The target, an HTH LuxR-type domain-containing protein from Enterobacterales: MGGNMDKFKEKNPLSLRERQVLRMLAQGDEYSQISHNLNISINTVKFHVKNIKHKIQARNTNHAIHIANRNEII

The starting antibody Fv: VH: EVQLVQSGAEVKKPGESLKISCKGSGYTFTDYTIGWVRQMPGKGLEWMGIIILPINFIRYSPSFQGQVTISADKSITTAYLQWSSLKASDTAMYYCARGEGIDTDALGYWGQGTLVTVSS VL: DIVMTQTPLSSPVTLGQPASISCRSSQSLLDDFGDNALSWLQQRPGQPPRLLIYKASDRASGVPDRFSGSGAGTDFTLKISRVEAEDVGVYYCMQDLFPPYTFGGGTKVEIK

Backbone model:
């Protein structure tokens, strides 16, 4: 695997909605707050979080935020 | 009724290519994940990888990365597992399975399996 | 990789008696949502696996209530309250917290 910057430099792997969700998590918002603010169900928030973790190979939300900040994904 | 119907048993020689199929019906195909699981004769279960159809994303187990290709054709609600060059050690039962819900990769619905036999 | 260890390897049970199967993970399976990413599968002889339990304790559709799952973190249990002849087979735990997803080695339930 090349450097993390090379992996993400050409293309952000996250969709616009996924970036919105991850930014809100990084700001400390709870899943219910994200659900209300984006007008989507809790299950849809969970869906986005699970997909974010798959796309950037994160083990949990805190790890996803760390990866995203290091690699300018959010 | 959720159903996953797999292609029939295969008898192959080492070095041949193979593409097996898993056709989903009774649900919105593009809303769920499809995972692939290997079971070698007399052995337990091994997760090979997953295709996350809503986002067109594929993740492989490291043990299978580069050994197989997972894909899907959404227009015919079918997932695929393929080898470019089979080995005798690929002899096994192969299952596809759909995720239980959108928030879990627990394998809720299973195909009947495709037996692949690779021998000289 | 998350290692899943099942005990016992074999569980001979008298018809109508309970069976209990243990699964231990090498790390906590508690996810960001407060769910344990642990499922139990049943594989009857000659059949594909069938989901019994997911999220440690949620019974899958069509699964009889004699099957129950419990536990959290690293220690999980599948119980069959009264074993029937149709319950013969191999039971697997599986984690879906983080890839590669991994299975336990299996527990064979048989009638003695």
């Amino acid at each position: 695997m090349g450097g993390n910057m090379d992996k993400f430099k050409e293309k952000n792997p996250l969709s616009l909605r996924e970036r919105q969700v991850l930014r809100m998590l990084a700001q400390g918002d709870e899943y219910s707050q994200i659900s209300h603010n984006l007008n989507i169900s809790i299950n849809t928030v969970k869906f986005h979080v699970k997909n974010i973790k798959h796309k950037i190979q994160a083990r949990n939300t805190n790890h996803a935020i760390h990866i995203a900040n290091r690699n300018e994904i959010i | 009724e959720v159903q996953l119907v797999q292609s029939g048993a295969e008898v192959k020689k080492p070095g041949e290519s193979l593409k097996i199929s898993c056709k989903g019906s009774g649900y919105t195909f593009t809303d769920y994940t499809i995972g692939w699981v290997r079971q070698m004769p007399g052995k337990g279960l091994e997760w090979m990888g997953i295709i996350i159809l809503p986002i067109n994303f594929i993740r492989y187990s490291p043990s299978f990365q580069g050994q197989v290709t997972i894909s899907a054709d959404k227009s015919i609600t079918t997932a695929y597992l393929q080898w470019s060059s089979l080995k005798a050690s690929d002899t096994a039962m192969y299952y596809c399975a759909r995720g239980e819900g959108i928030d879990t990769d627990a394998l809720g619905y299973w195909g009947q399996g495709t037996l692949v036999t690779v021998s000289s | 990789d998350i290692v899943m260890t099942q005990t016992p390897l074999s569980s001979p049970v008298t018809l109508g008696q309970p069976a209990s199967i243990s699964c231990r993970s090498s790390q906590s399976l508690l996810d960001d949502f407060g769910d344990n990413a642990l499922s139990w599968l049943q594989q009857r002889p000659g059949q594909p696996p069938r989901l019994l339990i997911y999220k440690a304790s949620d019974r899958a559709s069509g699964v009889p209530d004699r099957f129950s799952g419990s536990g959290a973190g690293t220690d999980f249990t599948l119980k069959i309250s009264r074993v029937e002849a149709e319950d013969v087979g191999v039971y697997y735990c599986m984690q879906d917290l983080f890839p590669p997803y991994t299975f336990g080695g299996g527990t064979k339930v048989e009638i003695k």

The site was mostly helical, with target F47 and H54 lying among the lysines K46, K50, K53 and K55, beside a loop bearing Q57, R59 and N60. Numbering is sequential along each chain, and binder residues are marked heavy or light. All structures and all gains or losses in binding were computed, and none was checked by experiment.

With heavy T33→S installed, the binder was predicted to be far inferior to the start. This CDR-H1 threonine had no persistent contact with the target, yet the mutant could not be placed reliably. The contacts did not explain the loss.

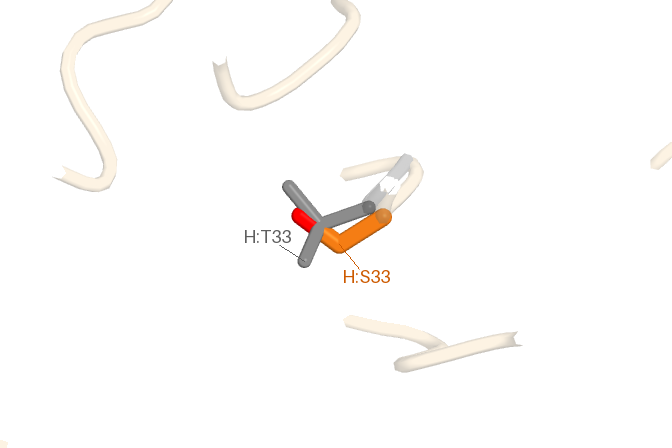
Heavy T33→S on the earlier pose, with the old side chain gray and the new one orange; target residues, blue elsewhere, are too distant to be drawn. Only one of the repeated predictions is pictured each time, with dashes for its possible hydrogen bonds; the discussion ignores those that don't recur across predictions.

With heavy I102→Y + light D32→M + light P99→L, the modelled binder held the target far less firmly. Heavy I102 had rested against target N43 and F47, and light P99 against target H54. Light D32 had formed a salt bridge to target K53 and hydrogen bonds to target T61, a role methionine cannot fill. The mutant had no dependable binding geometry, and no single swap could be blamed.

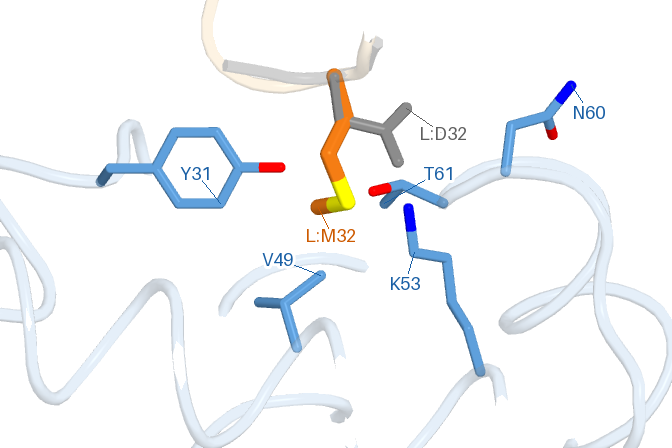
Light D32→M on the earlier pose, with target K53, N60 and T61.

Introduced into the starting binder, heavy D103→R was a large setback for predicted binding. The CDR-H3 aspartate had lain against target K46, and with arginine no credible complex emerged. A positive charge facing that lysine was probably unfavorable.

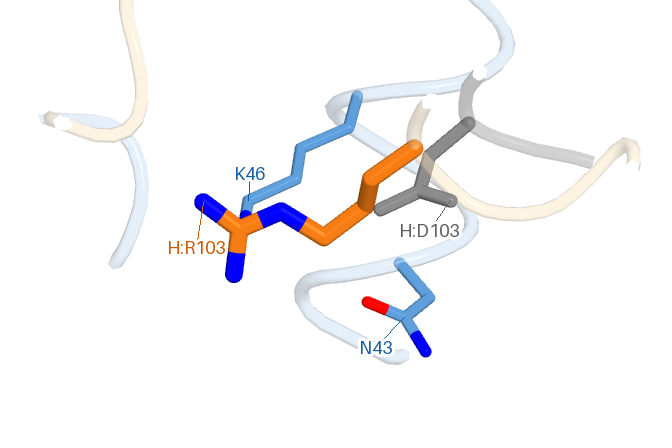
Heavy D103→R on the earlier pose, beside target N43 and K46.

Heavy I52→L + heavy D105→W + light D32→M gave what was computed to be a much poorer binder, with no settled placement. Heavy I52 had touched target H54, while heavy D105 had hydrogen-bonded to that histidine and paired with target K50. Removing the acidic partners of target K50 and K53 together was a plausible cause, though the swaps were not separated.

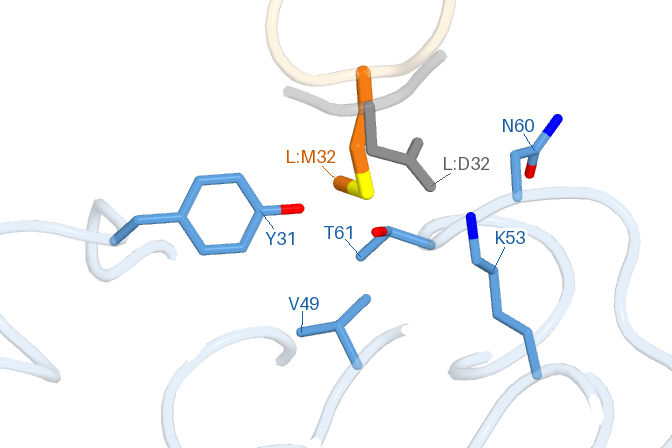
Light D32→M overlaid on the earlier pose, among target Y31, V49, K53, N60 and T61.

With light F98→Y, the binder was predicted to hold the target more firmly. The CDR-L3 phenylalanine had lain along target Q57, A58 and R59. Tyrosine stayed against target A58 and R59 and hydrogen-bonded to the backbone of Q57, while heavy D103 gained a salt bridge to target K46. Either polar interaction could have helped, and this mutant became the best design so far.

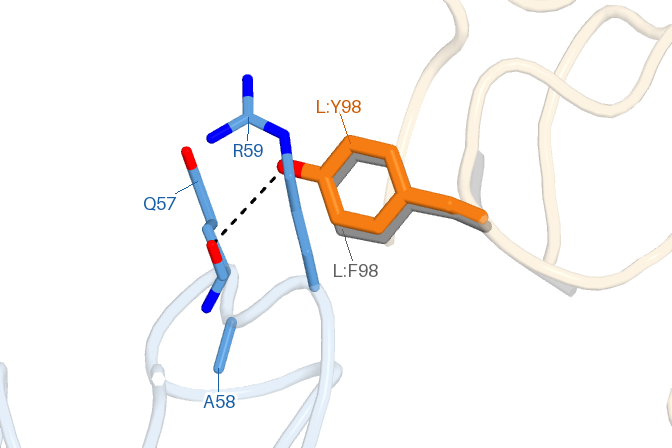
Light F98→Y beside target Q57, A58 and R59.

Added to that design, heavy R59→M + light D32→Q + light F33→Q was a severe setback for computed binding. Heavy R59 had contacted target Q57, and light F33 had sat against target Y31, K46 and V49. The glutamines took both an aromatic ring and the charge facing target K53 out of CDR-L1. Any of these losses might explain why the mutant found no convincing fit.

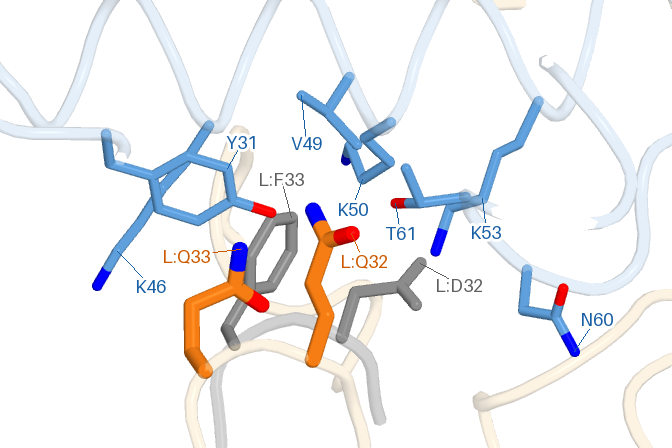
Light D32→Q + light F33→Q on the earlier pose, with target Y31, K46, V49, K53 and T61.

With heavy F57→I installed, the binder was expected to prove far inferior. The CDR-H2 ring had leaned on target H54 and K55, and the mutant's position was too uncertain to assign contacts. A shorter, branched side chain probably could not replace the broad, flat surface of phenylalanine.

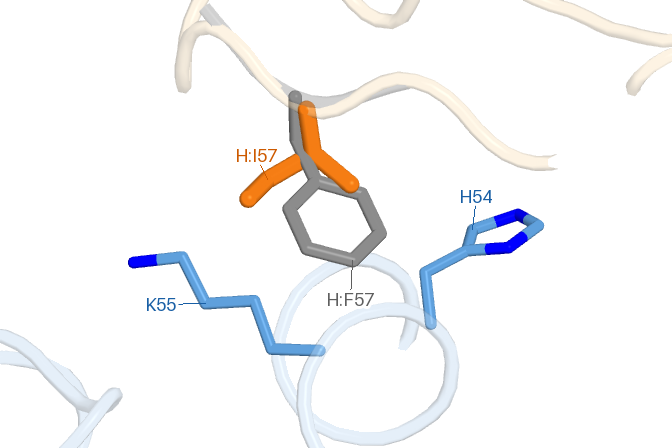
Heavy F57→I on the earlier pose, next to target H54 and K55.

With heavy I52→L + heavy D103→S + heavy D105→P, the predicted hold was much weaker and the complex ill defined. The swaps altered a neighbor of target H54 and removed the aspartates bridging to target K46 and K50. Lost charge pairing was a likely contributor, although proline might also have distorted CDR-H3.

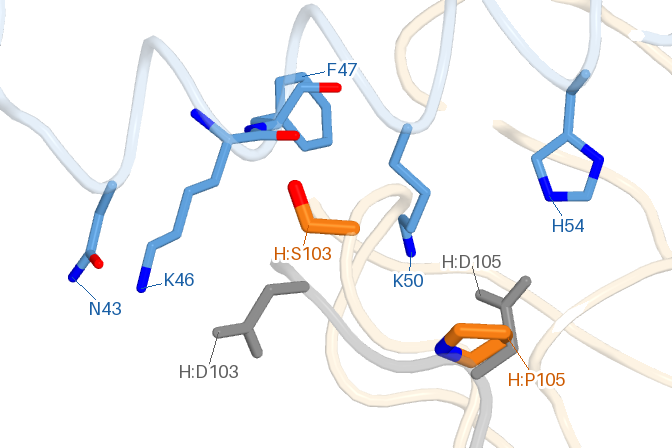
Heavy D103→S + heavy D105→P on the earlier pose, with target K46, F47, K50 and H54.

Introduced alone, light P99→L was a major setback for modelled binding. The proline had only grazed target H54, yet leucine left no reliable arrangement on the target. So faint a contact hardly explained the loss; proline may instead have maintained the shape of CDR-L3.

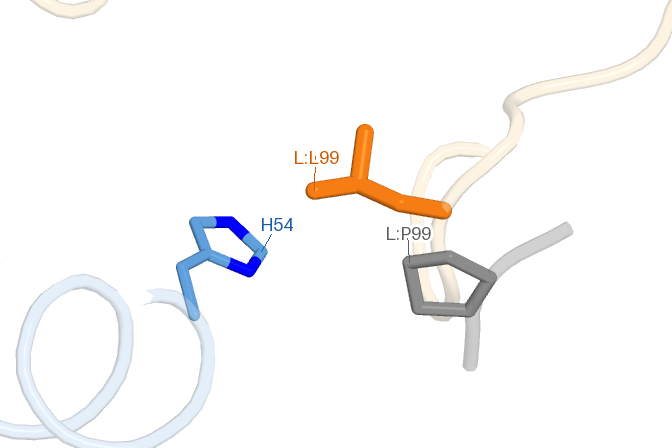
Light P99→L near target H54.

With heavy E100→L + heavy I102→P + light A37→S installed, the binder was predicted to be superior. In the preceding design, heavy I102 had touched only target N43. Proline reached target N43, K46 and F47, and its backbone hydrogen-bonded to target K50, suggesting that a stiffer CDR-H3 suited the helix. Heavy position 100 and light position 37 made no lasting target contact before or after, but could have acted indirectly, so the credit belonged to the set. All three swaps joined light Y98 in the best design so far.

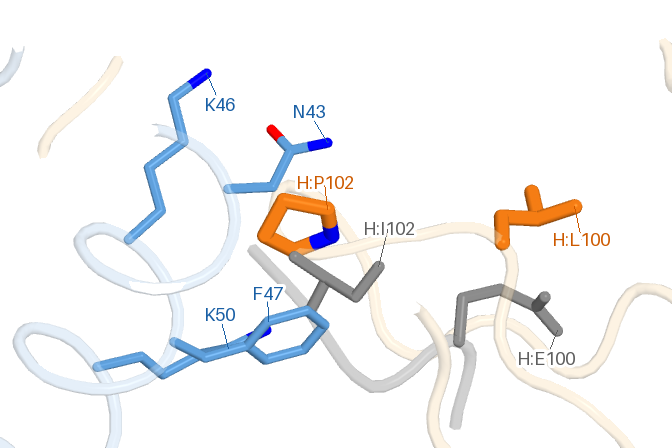
Heavy I102→P + heavy E100→L, with target N43, K46, F47 and K50.

With heavy T33→L + heavy P102→S + heavy D103→E, the modelled binder gripped the target far less firmly. Heavy T33 had by now come to rest on target F47, a contact leucine did not keep. Serine only skimmed the patch that proline had covered and lacked its backbone bond to target K50. Glutamate kept the charge but lost the salt bridge to target K46, hinting that side-chain length mattered, though the accompanying swaps could also have displaced it.

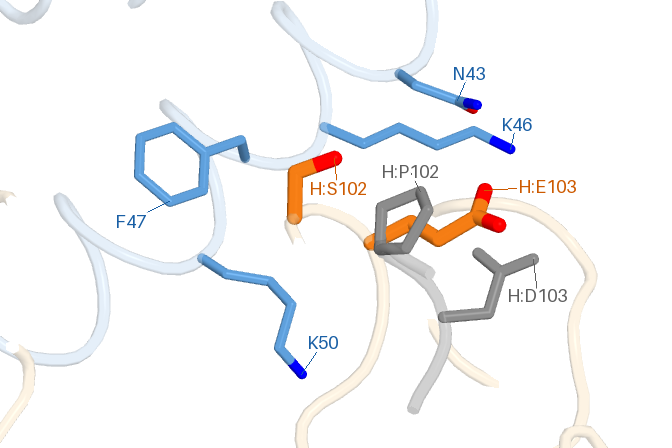
Heavy P102→S + heavy D103→E, facing target N43, K46, F47 and K50.

Heavy D31→P + heavy R59→N + light P99→Y set predicted binding back sharply. In the best design so far, heavy D31 brushed target F47, heavy R59 hydrogen-bonded to target N51, and light P99 lay against target H54. The mutant yielded no trustworthy contacts. Its result agreed with the earlier sensitivity of light P99 without isolating that position.

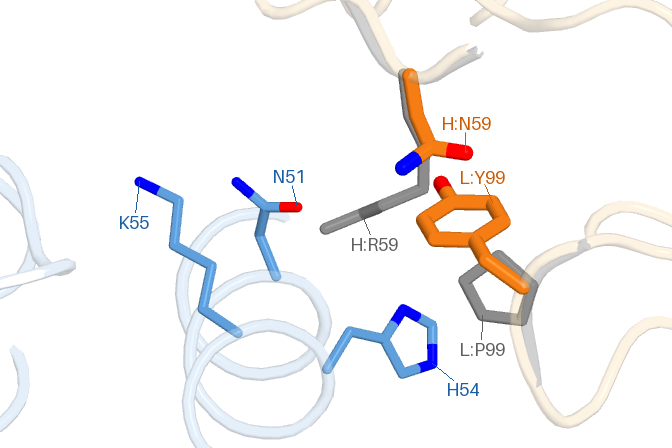
Heavy R59→N + light P99→Y on the earlier pose, with target N51, H54 and K55.

With heavy P54→T installed, the binder was computed to be roughly equivalent. Proline and threonine both sat against target F47, so this CDR-H2 position seemed able to use either compact side chain. The swap was not carried forward.

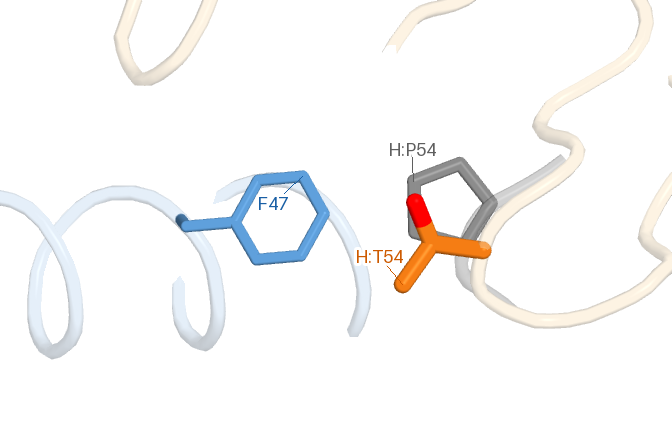
Heavy P54→T beside target F47, with the old binder laid onto the new pose.

With light Y98→F, a return to the original residue, the binder held the target more firmly in the prediction. Since the three-swap gain, the tyrosine had been touching target H54 and hydrogen-bonding to its backbone instead of that of Q57. Phenylalanine gave up that bond and lay against both target H54 and Q57. The hydroxyl's value apparently depended on how the rest of the interface sat. This mutant became the best design so far.

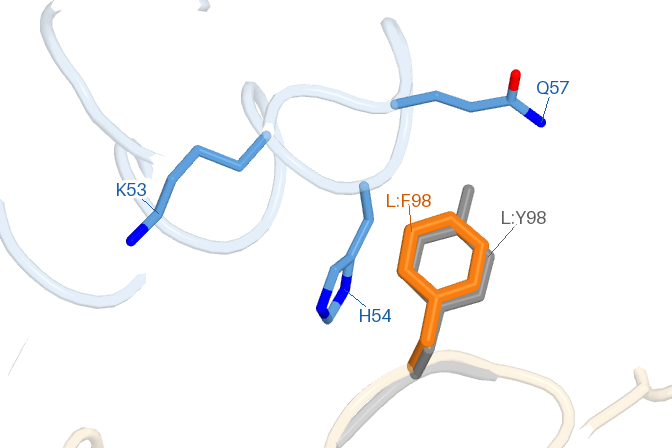
Light Y98→F with target K53, H54 and Q57.

Introduced into this binder, heavy D105→Y was a large setback for expected binding. The aspartate had formed a salt bridge with target K50, and the mutant could not be positioned with any certainty. Lost charge, added bulk or both could have been responsible, consistent with the mutants carrying tryptophan or proline here.

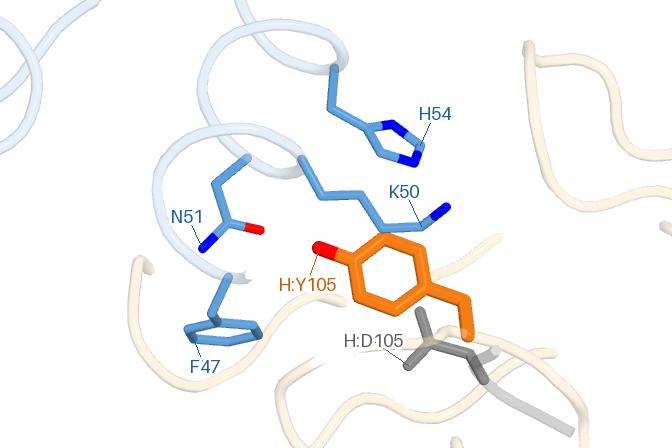
Heavy D105→Y among target F47, K50, N51 and H54.

Light F98→H produced a binder predicted to be about as good. Histidine kept no regular contact with the target, whereas phenylalanine had met target H54 and Q57. Those contacts therefore seemed dispensable, and were unlikely to be the whole reason phenylalanine had overtaken tyrosine. Light F98 stayed.

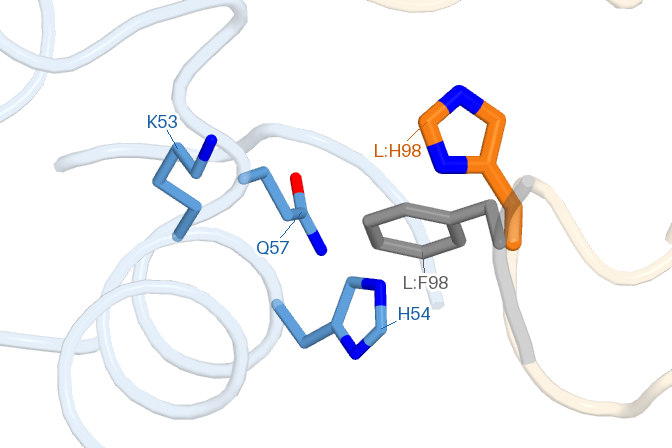
Light F98→H near target K53, H54 and Q57.

With heavy I55→L + heavy F57→L + light F98→H, the computed hold was far looser and the binding geometry unresolved. Heavy I55 had nestled against target F47, H48 and N51, and heavy F57 against target N51 and K55. Because the light swap had been neutral alone, suspicion fell on one or both leucines, which preserved hydrophobicity but changed shape.

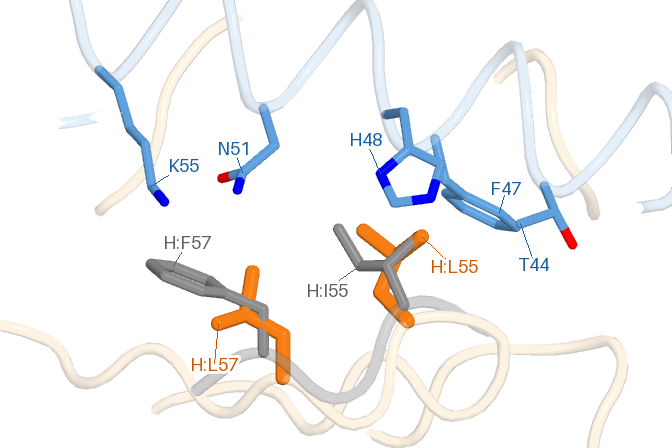
Heavy I55→L + heavy F57→L, with target F47, H48, N51 and K55.

Heavy P102→G was a substantial setback for predicted binding. Glycine made only glancing contact with target N43, K46 and F47 and lost the backbone bond to target K50, while heavy D103 lost its salt bridge to target K46. New hydrogen bonds from light D32 to target T61 and contact between light F33 and target Y31 did not compensate. Proline probably supplied both contact surface and the rigidity to aim the neighboring aspartate.

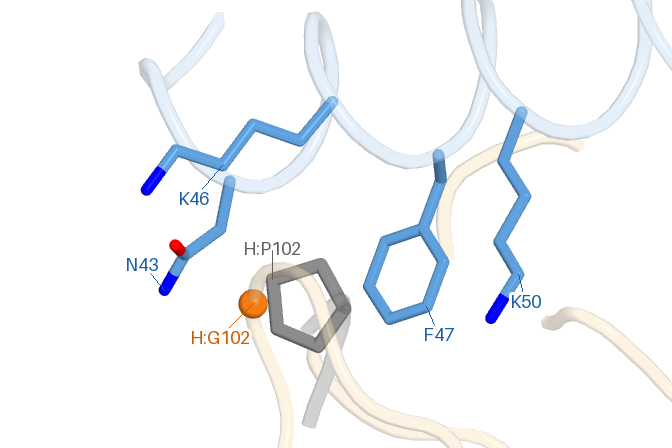
Heavy P102→G facing target N43, K46, F47 and K50.

The best design overall carried heavy E100→L + heavy I102→P + light A37→S and was predicted to bind far better than the start, with a confidently modelled interface: VH: EVQLVQSGAEVKKPGESLKISCKGSGYTFTDYTIGWVRQMPGKGLEWMGIIILPINFIRYSPSFQGQVTISADKSITTAYLQWSSLKASDTAMYYCARGLGPDTDALGYWGQGTLVTVSS VL: DIVMTQTPLSSPVTLGQPASISCRSSQSLLDDFGDNSLSWLQQRPGQPPRLLIYKASDRASGVPDRFSGSGAGTDFTLKISRVEAEDVGVYYCMQDLFPPYTFGGGTKVEIK

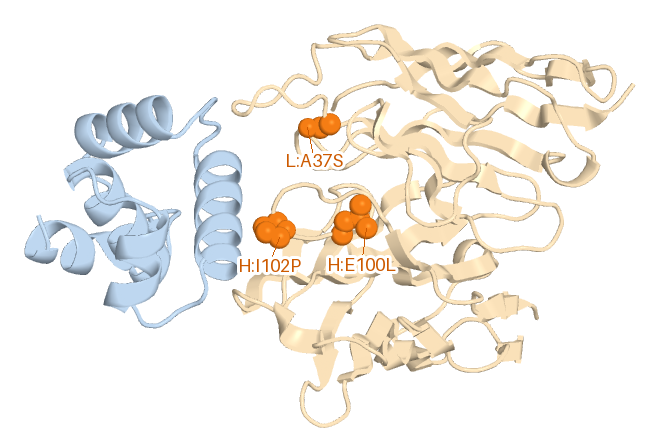
The whole final complex, with the target pale blue, the binder pale orange and the side chains that differ from the start as orange spheres.

The predictions favored acidic partners for the target's lysines: heavy D103 for target K46, heavy D105 for target K50 and light D32 for target K53. Single swaps supported both heavy aspartates, whereas light D32 was only changed alongside other residues. They also favored a close-fitting, largely nonpolar surface around target F47, formed by heavy T33, I52, P54, I55 and P102, with an aromatic ring at heavy 57 against target N51 and K55. Heavy R59 hydrogen-bonded to target N51, and target H54 was met by light F98, light P99 and the backbone of light L97.

Proline was preferred at heavy 102 and light 99. There was latitude for threonine at heavy 54 and histidine at light 98, where the choice between phenylalanine and tyrosine depended on the rest of the design. The predictions argued against removing or reversing the charges facing the lysines, loosening CDR-H3 with glycine, and assuming that mild-looking swaps such as heavy T33→S or heavy F57→I would be harmless.